User: A phenylalanine on a strand, beside a loop bearing a lysine, marks this site on a translation elongation factor-like protein from the Patescibacteria group.
The target sequence is: MLEIKDRKMTYQKVGKVVHFFDKILVAVIEATDGAIKVGDMVRIGEEGTGVEQKVESMQVEHAQVDGVAKGKEAALKVTAAVKTGDVVYKVKE
The starting nanobody is: QVQLVESGGGLVQPGGSLRLSCAASGSLSGMNDVGWYRQAPGEQRESVASMDSDGDTKYADSVKGRFTISRDNAKNTVALQMNSLKPEDTAVYYCHALWSRGRSYGLYWGQGTQVTVSS

Modelled complex:
């Protein structure tokens, strides 16, 4: 039984990638439109080609934090390469 | 913890040179990457030059042949020699140092130093 599920994934813009360190797969994200927290599911980039992942850790100047407030920057370890300017969306179900 | 302080920025005419220096309060040995990025007003951040733990360098296409990254282990510094400067090189320049081990990582960067290339 294979069912095509009409599942509505709501994507809320929360920020953008402002820099990417490819040697260690870390993206610096500015939370331009909303907060991001450890435990959130996010998509970085366009639907279908973007990186979808859980936020498992966040850091500000080498200090681990539980999240980033709107208007602030934090680093996020990413599972694949991203690009500066990529929009970060929080996934809501 | 590692703190980074940039210096050497300033105002220079087109065709001139500047040498940026980045002093670290902690050891730069063991970093996966050290380097420089820049940001001009209204522009996105741009990686300029970097050096990995093996000493291999990378440069942005816009600066190749003009900029040279170097490292002084005795002084625990990273430098950026900038020659043949152009107005489009005008930006705040930031030094960075990075490490990653498994799921752990660290990012360090300074407050930046302004470089202005103008007649």
How do they meet?

Model: All structures and outcomes here are computational predictions, not experimental measurements. With each chain numbered sequentially, the binder's CDR3 covers that phenylalanine, the target's Phe21, and nearby strands. CDR1 and CDR2 face the target's Asp22, Lys23 and Ile24, while the framework meets its His19. Each design is compared with the incumbent, the best so far.

User: Is Y105F/Y108G, in CDR3, expected to increase affinity?

Model: No; a large decrease is expected, with no reliable pose. Binder Tyr105 lies against the target's Val26, Gln59, Ala75 and Lys77, and binder Tyr108 against its His62. A hydroxyl and a whole ring go together, so neither can be blamed alone.

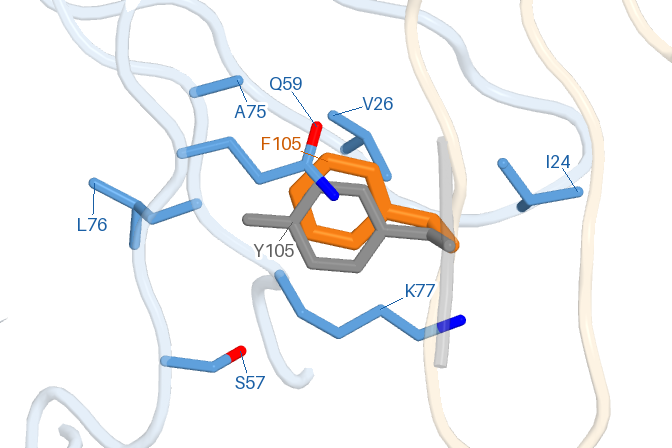
Y105F near target Val26, Gln59 and Lys77, with the old side chain gray, the new orange and target residues blue. Here and below, any dashes link polar atoms that lie close in one sampled model; the text counts only contacts that most of the models share.

User: Gain, loss or no change from Y105A?

Model: A large predicted loss, again without a dependable pose. A methyl group probably cannot cover the target surface that the ring spans.

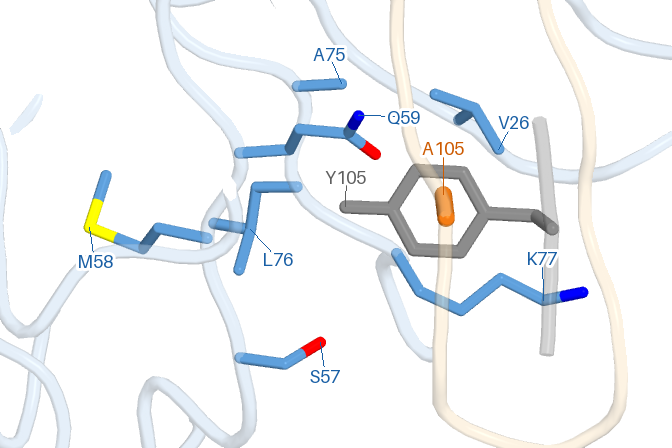
Y105A with target Val26, Ala75 and Lys77.

User: With S100A in CDR3, does the binder become less sticky?

Model: Yes, far less in the model, and its placement becomes uncertain. Binder Ser100 touches the target's Ile24 and hydrogen-bonds to its Lys77, so the missing hydroxyl is the likely cause.

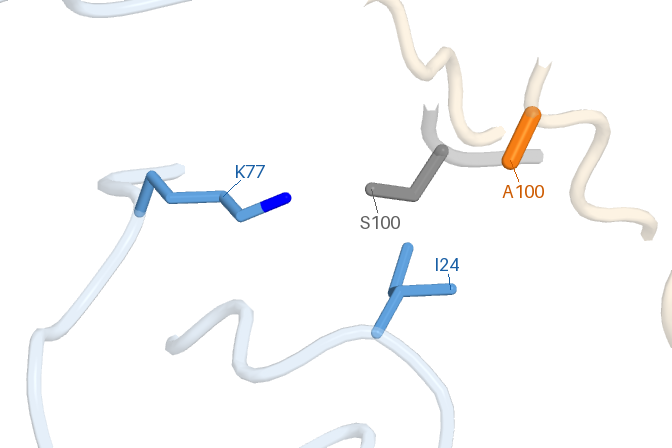
S100A laid onto the incumbent's pose, with target Ile24 and Lys77.

User: Does G102N, in the same loop, outperform the incumbent?

Model: No, it is predicted to underperform. Glycine grazes the target's Lys77, asparagine finds no lasting partner, and binder Tyr37 leaves target His19. The loop may need glycine's flexibility.

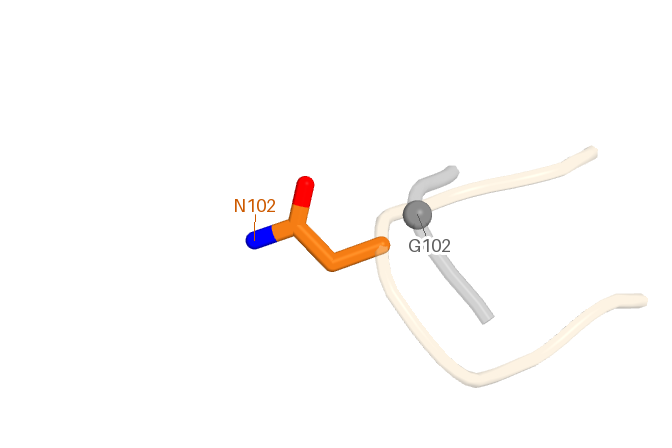
G102N, with no target residue close enough to draw.

User: Should S100H/G102E raise affinity?

Model: No; a large decrease is expected, and no clear pose emerges. Glutamate could in principle pair with the target's Lys77, but both small residues facing it grow, possibly crowding the loop.

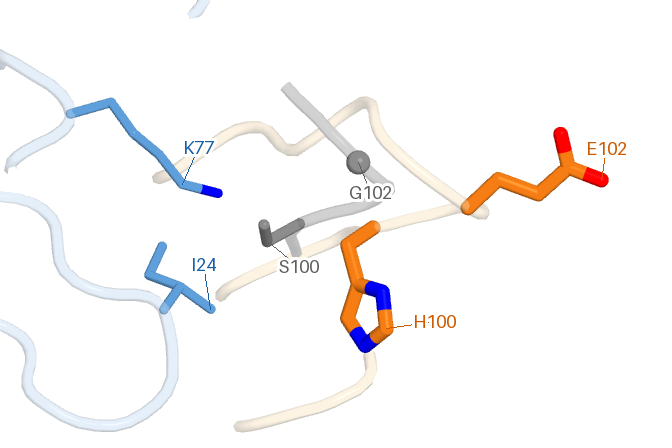
S100H/G102E laid onto the incumbent's pose, with target Ile24 and Lys77.

User: Gain or loss from S104N in CDR3?

Model: A predicted loss. Serine's faint contact with target Lys77 disappears. Binder Leu107 gains a backbone hydrogen bond to target His62, but binder Asp33 and Ser47 lose their bonds to target Lys23 and His19, suggesting a shifted fit.

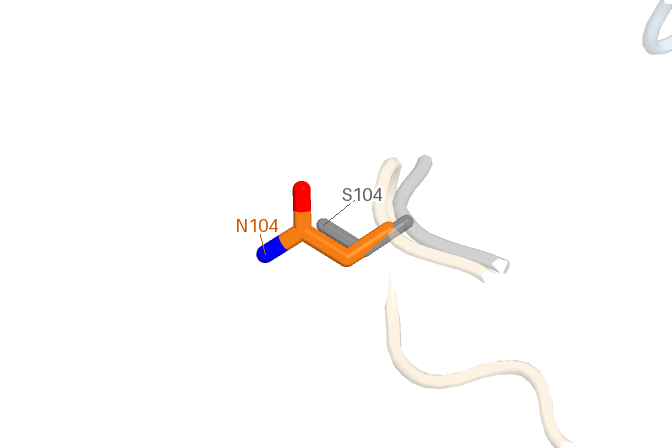
S104N, with no target residue within drawing range.

User: Does D52Y/Y105F make the binder less sticky?

Model: No, it is modelled as stickier and becomes the incumbent. In CDR2, Tyr52 packs against the target's Lys23 instead of forming a salt bridge. Binder Asp54 now pairs with that lysine, while Asp33 lets go. Binder Phe105 keeps the ring's packing and adds target Leu76, though tyrosine's hydrogen bonds go. Credit cannot be divided, but phenylalanine is evidently tolerated, casting suspicion on Y108G earlier.

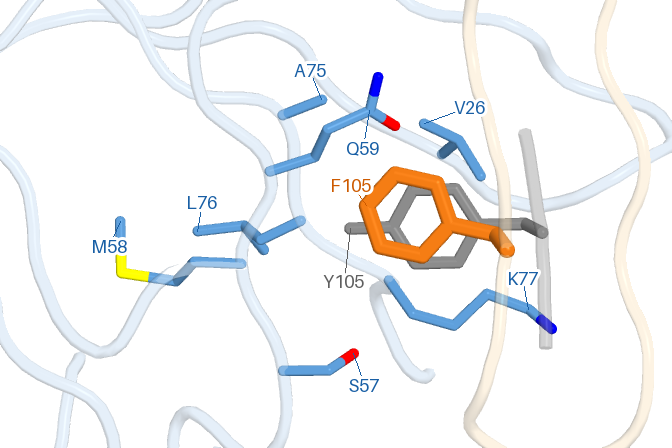
Y105F with target Val26, Ala75, Leu76 and Lys77.

User: Is it correct that D54M/L107I beats this incumbent?

Model: Incorrect; predicted binding is weaker. Methionine gives up the salt bridge to target Lys23 and finds no steady replacement. In CDR3, isoleucine stays on target Phe21 and adds packing against Gln59 and Ala75. The lost charge is a plausible but unisolated cause.

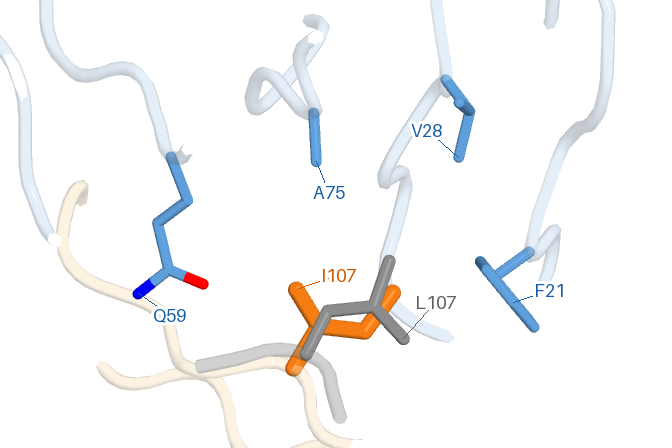
L107I with target Phe21, Gln59 and Ala75.

User: Is R103K, in CDR3, expected to increase affinity?

Model: Yes, an increase is expected, and it is carried forward. Lysine keeps arginine's salt bridge to target Glu56 and its backbone hydrogen bond to target Ser57. It also packs against Glu56, perhaps because the slimmer side chain settles closer.

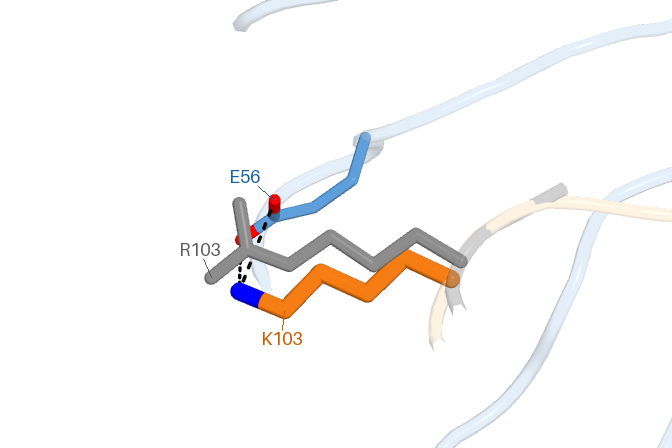
R103K with target Glu56.

User: Gain, loss or no change from M31F in CDR1?

Model: A predicted gain, so it joins the incumbent. Neither residue touches the target steadily. Binder Phe105 newly reaches target Met58, but the contacts offer no direct explanation.

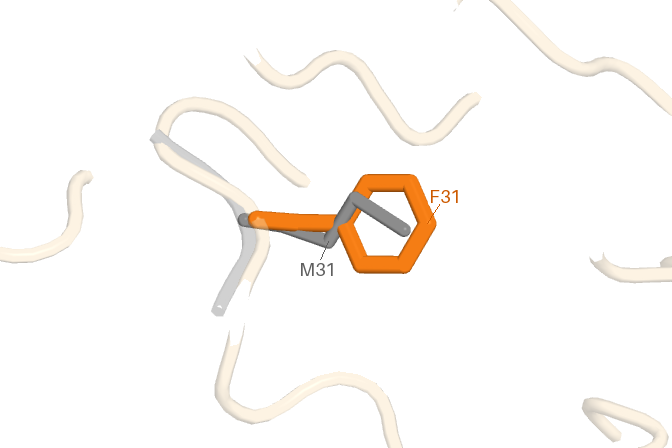
M31F, with no target residue near enough to show.

User: With D33F/D54R, does the binder become less sticky?

Model: Yes, much less by prediction, with no trustworthy pose. Binder Asp33, in CDR1, rests on target Ile24, and binder Asp54 pairs with target Lys23. Arginine may repel that lysine, and phenylalanine may be too bulky.

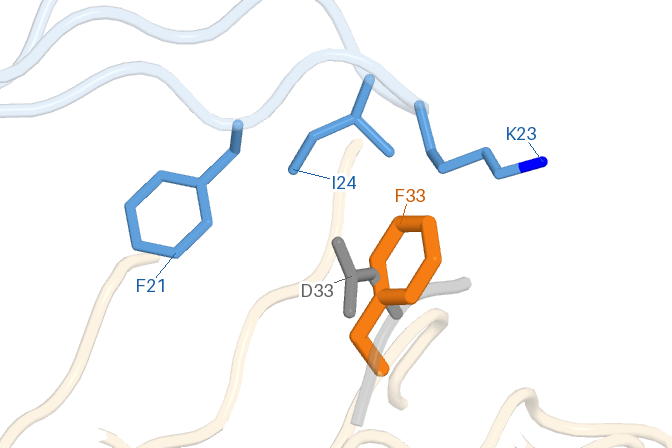
D33F with target Phe21, Lys23 and Ile24.

User: Does Y52K outperform the incumbent?

Model: No, it is predicted to fall far short. The new lysine still touches target Lys23, but binder Asp54 and Asp56 lose their salt bridges to it, and binder Lys58 ends up near it. Like charges probably spoil this patch.

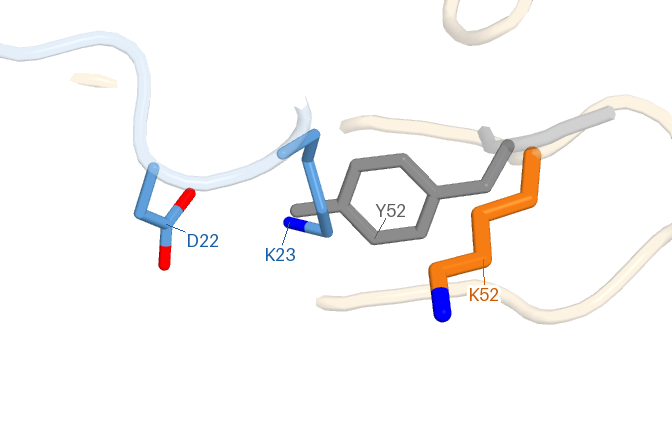
Y52K with target Asp22 and Lys23.

User: Is Y52D/K103R expected to increase affinity?

Model: No; these reversions bring a large predicted decrease. Binder Asp52 regains its salt bridge to target Lys23, but binder Asp54 and Asp56 lose theirs. Arginine still pairs with target Glu56, without lysine's packing. Either change could contribute.

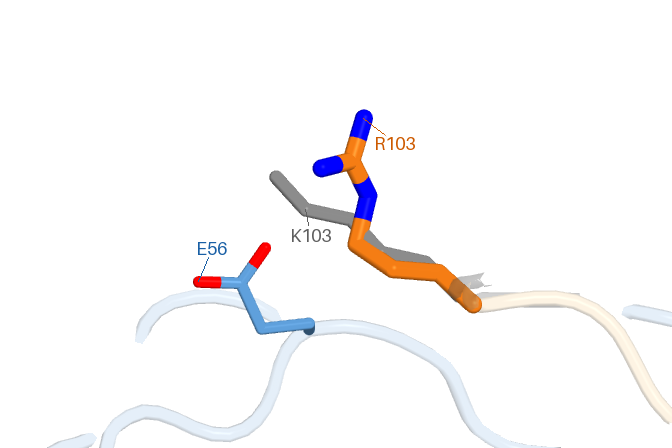
K103R with target Glu56.

User: Gain or loss from S100Y?

Model: A large computed loss. Tyrosine leans on target Ile24 and Lys77, but serine's hydrogen bond to Lys77 goes, as does the one from binder Gly102's backbone. With the alanine and histidine designs, this suggests a need for a small polar residue.

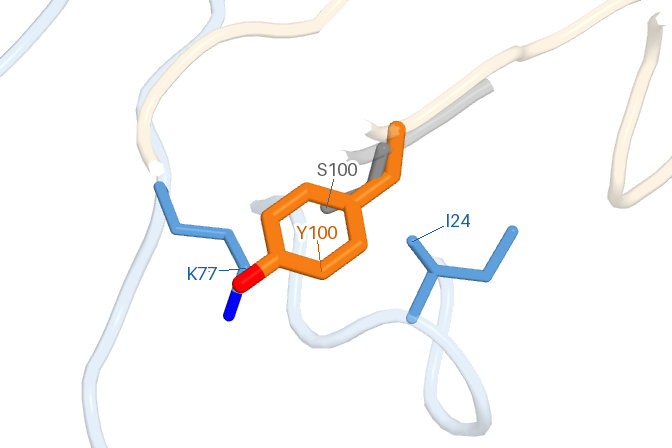
S100Y with target Ile24 and Lys77.

User: Does L107T leave the binder less sticky?

Model: Yes, far less in the prediction. Threonine loses leucine's packing on target Phe21, and the backbone hydrogen bond moves from target Gln59 to His62. It is probably too short and polar to cover the ring.

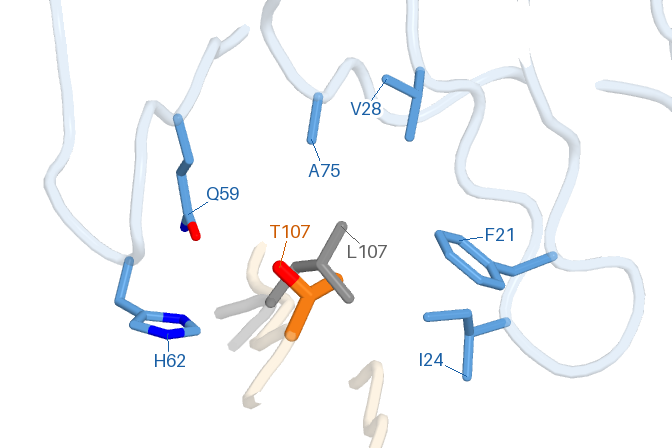
L107T with target Phe21, Gln59 and His62.

User: Is it correct that L98V, in CDR3, beats the incumbent?

Model: Incorrect; it is modelled as weaker. Valine still meets target Phe21 and Ile24 but no longer reaches Val26, so leucine's extra length seems useful.

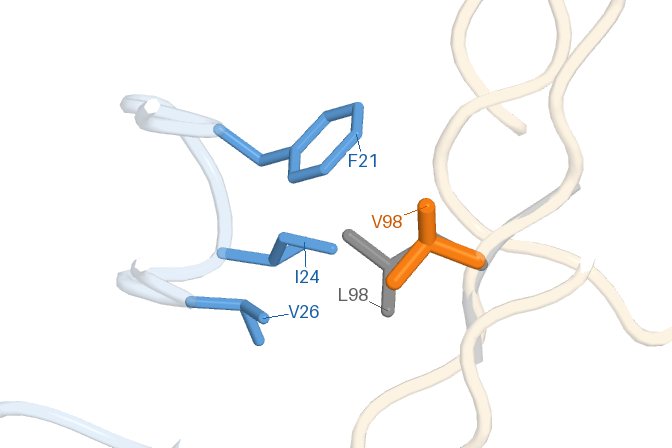
L98V with target Phe21, Ile24 and Val26.

User: Should D33Y/Y52D increase affinity?

Model: No; a large decrease is expected. Binder Tyr33 adds hydrogen bonds to target Asp22 and the Lys23 backbone, and binder Asp52 swaps packing on Lys23 for a salt bridge. Yet binder Asp54 loses its own bridge, and framework Gln44 and Arg45 leave target Thr84 and His19. Local gains may come at the expense of the wider fit.

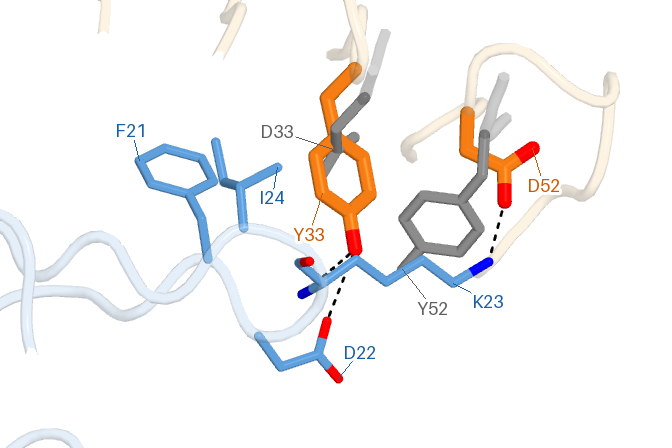
D33Y/Y52D with target Asp22, Lys23 and Ile24.

User: Gain, loss or no change from H96T/G106Q in CDR3?

Model: A large predicted loss. Threonine gives up histidine's contact with target Phe21, although binder Tyr37 moves onto that ring. Glycine only brushes target Gln59, and glutamine does little more, grazing His62 and Gln64 too. Losing histidine may matter most, but no design isolates that substitution.

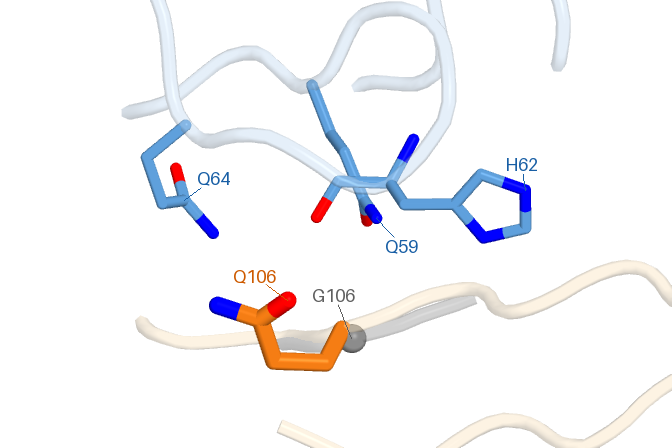
G106Q with target Gln59, His62 and Gln64.

User: Which design is best overall?

Model: The one carrying M31F/D52Y/R103K/Y105F, predicted to bind far better than the start, with a confidently modelled interface.
Its sequence is: QVQLVESGGGLVQPGGSLRLSCAASGSLSGFNDVGWYRQAPGEQRESVASMYSDGDTKYADSVKGRFTISRDNAKNTVALQMNSLKPEDTAVYYCHALWSRGKSFGLYWGQGTQVTVSS

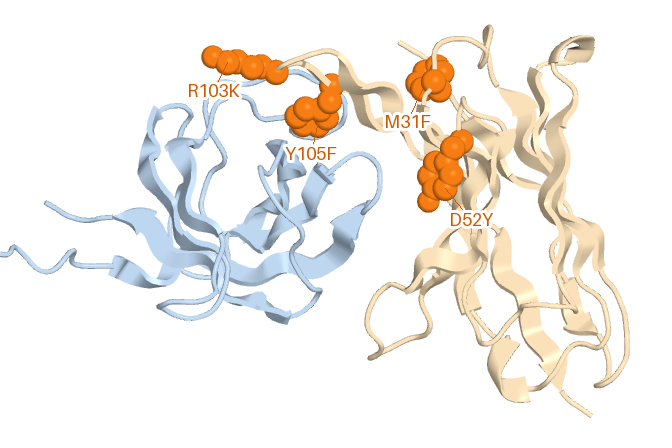
The final complex, with the target pale blue, the binder pale orange and side chains that differ from the start as orange spheres.

User: What does this target want from a binder?

Model: The predictions favor nonpolar cover for the target's Phe21, Ile24 and Val26, supplied by binder Leu98 and Leu107, with His96 alongside. They favor an aromatic ring at binder position 105, against the target's Val26 and Ala75 to Lys77, and probably keeping binder Tyr108 on target His62.

Around the target's lysines, they favor binder Tyr52 with acidic Asp54 and Asp56 at Lys23, and small Ser100 and Gly102 at Lys77. Binder Lys103 suits target Glu56, and binder Phe31 helps for reasons that remain unclear.

They argue against positive charge near target Lys23, shorter side chains at binder positions 98, 105 and 107, and larger ones at 100, 102 and 104. New contacts alone do not ensure a predicted gain, especially when existing ones are displaced.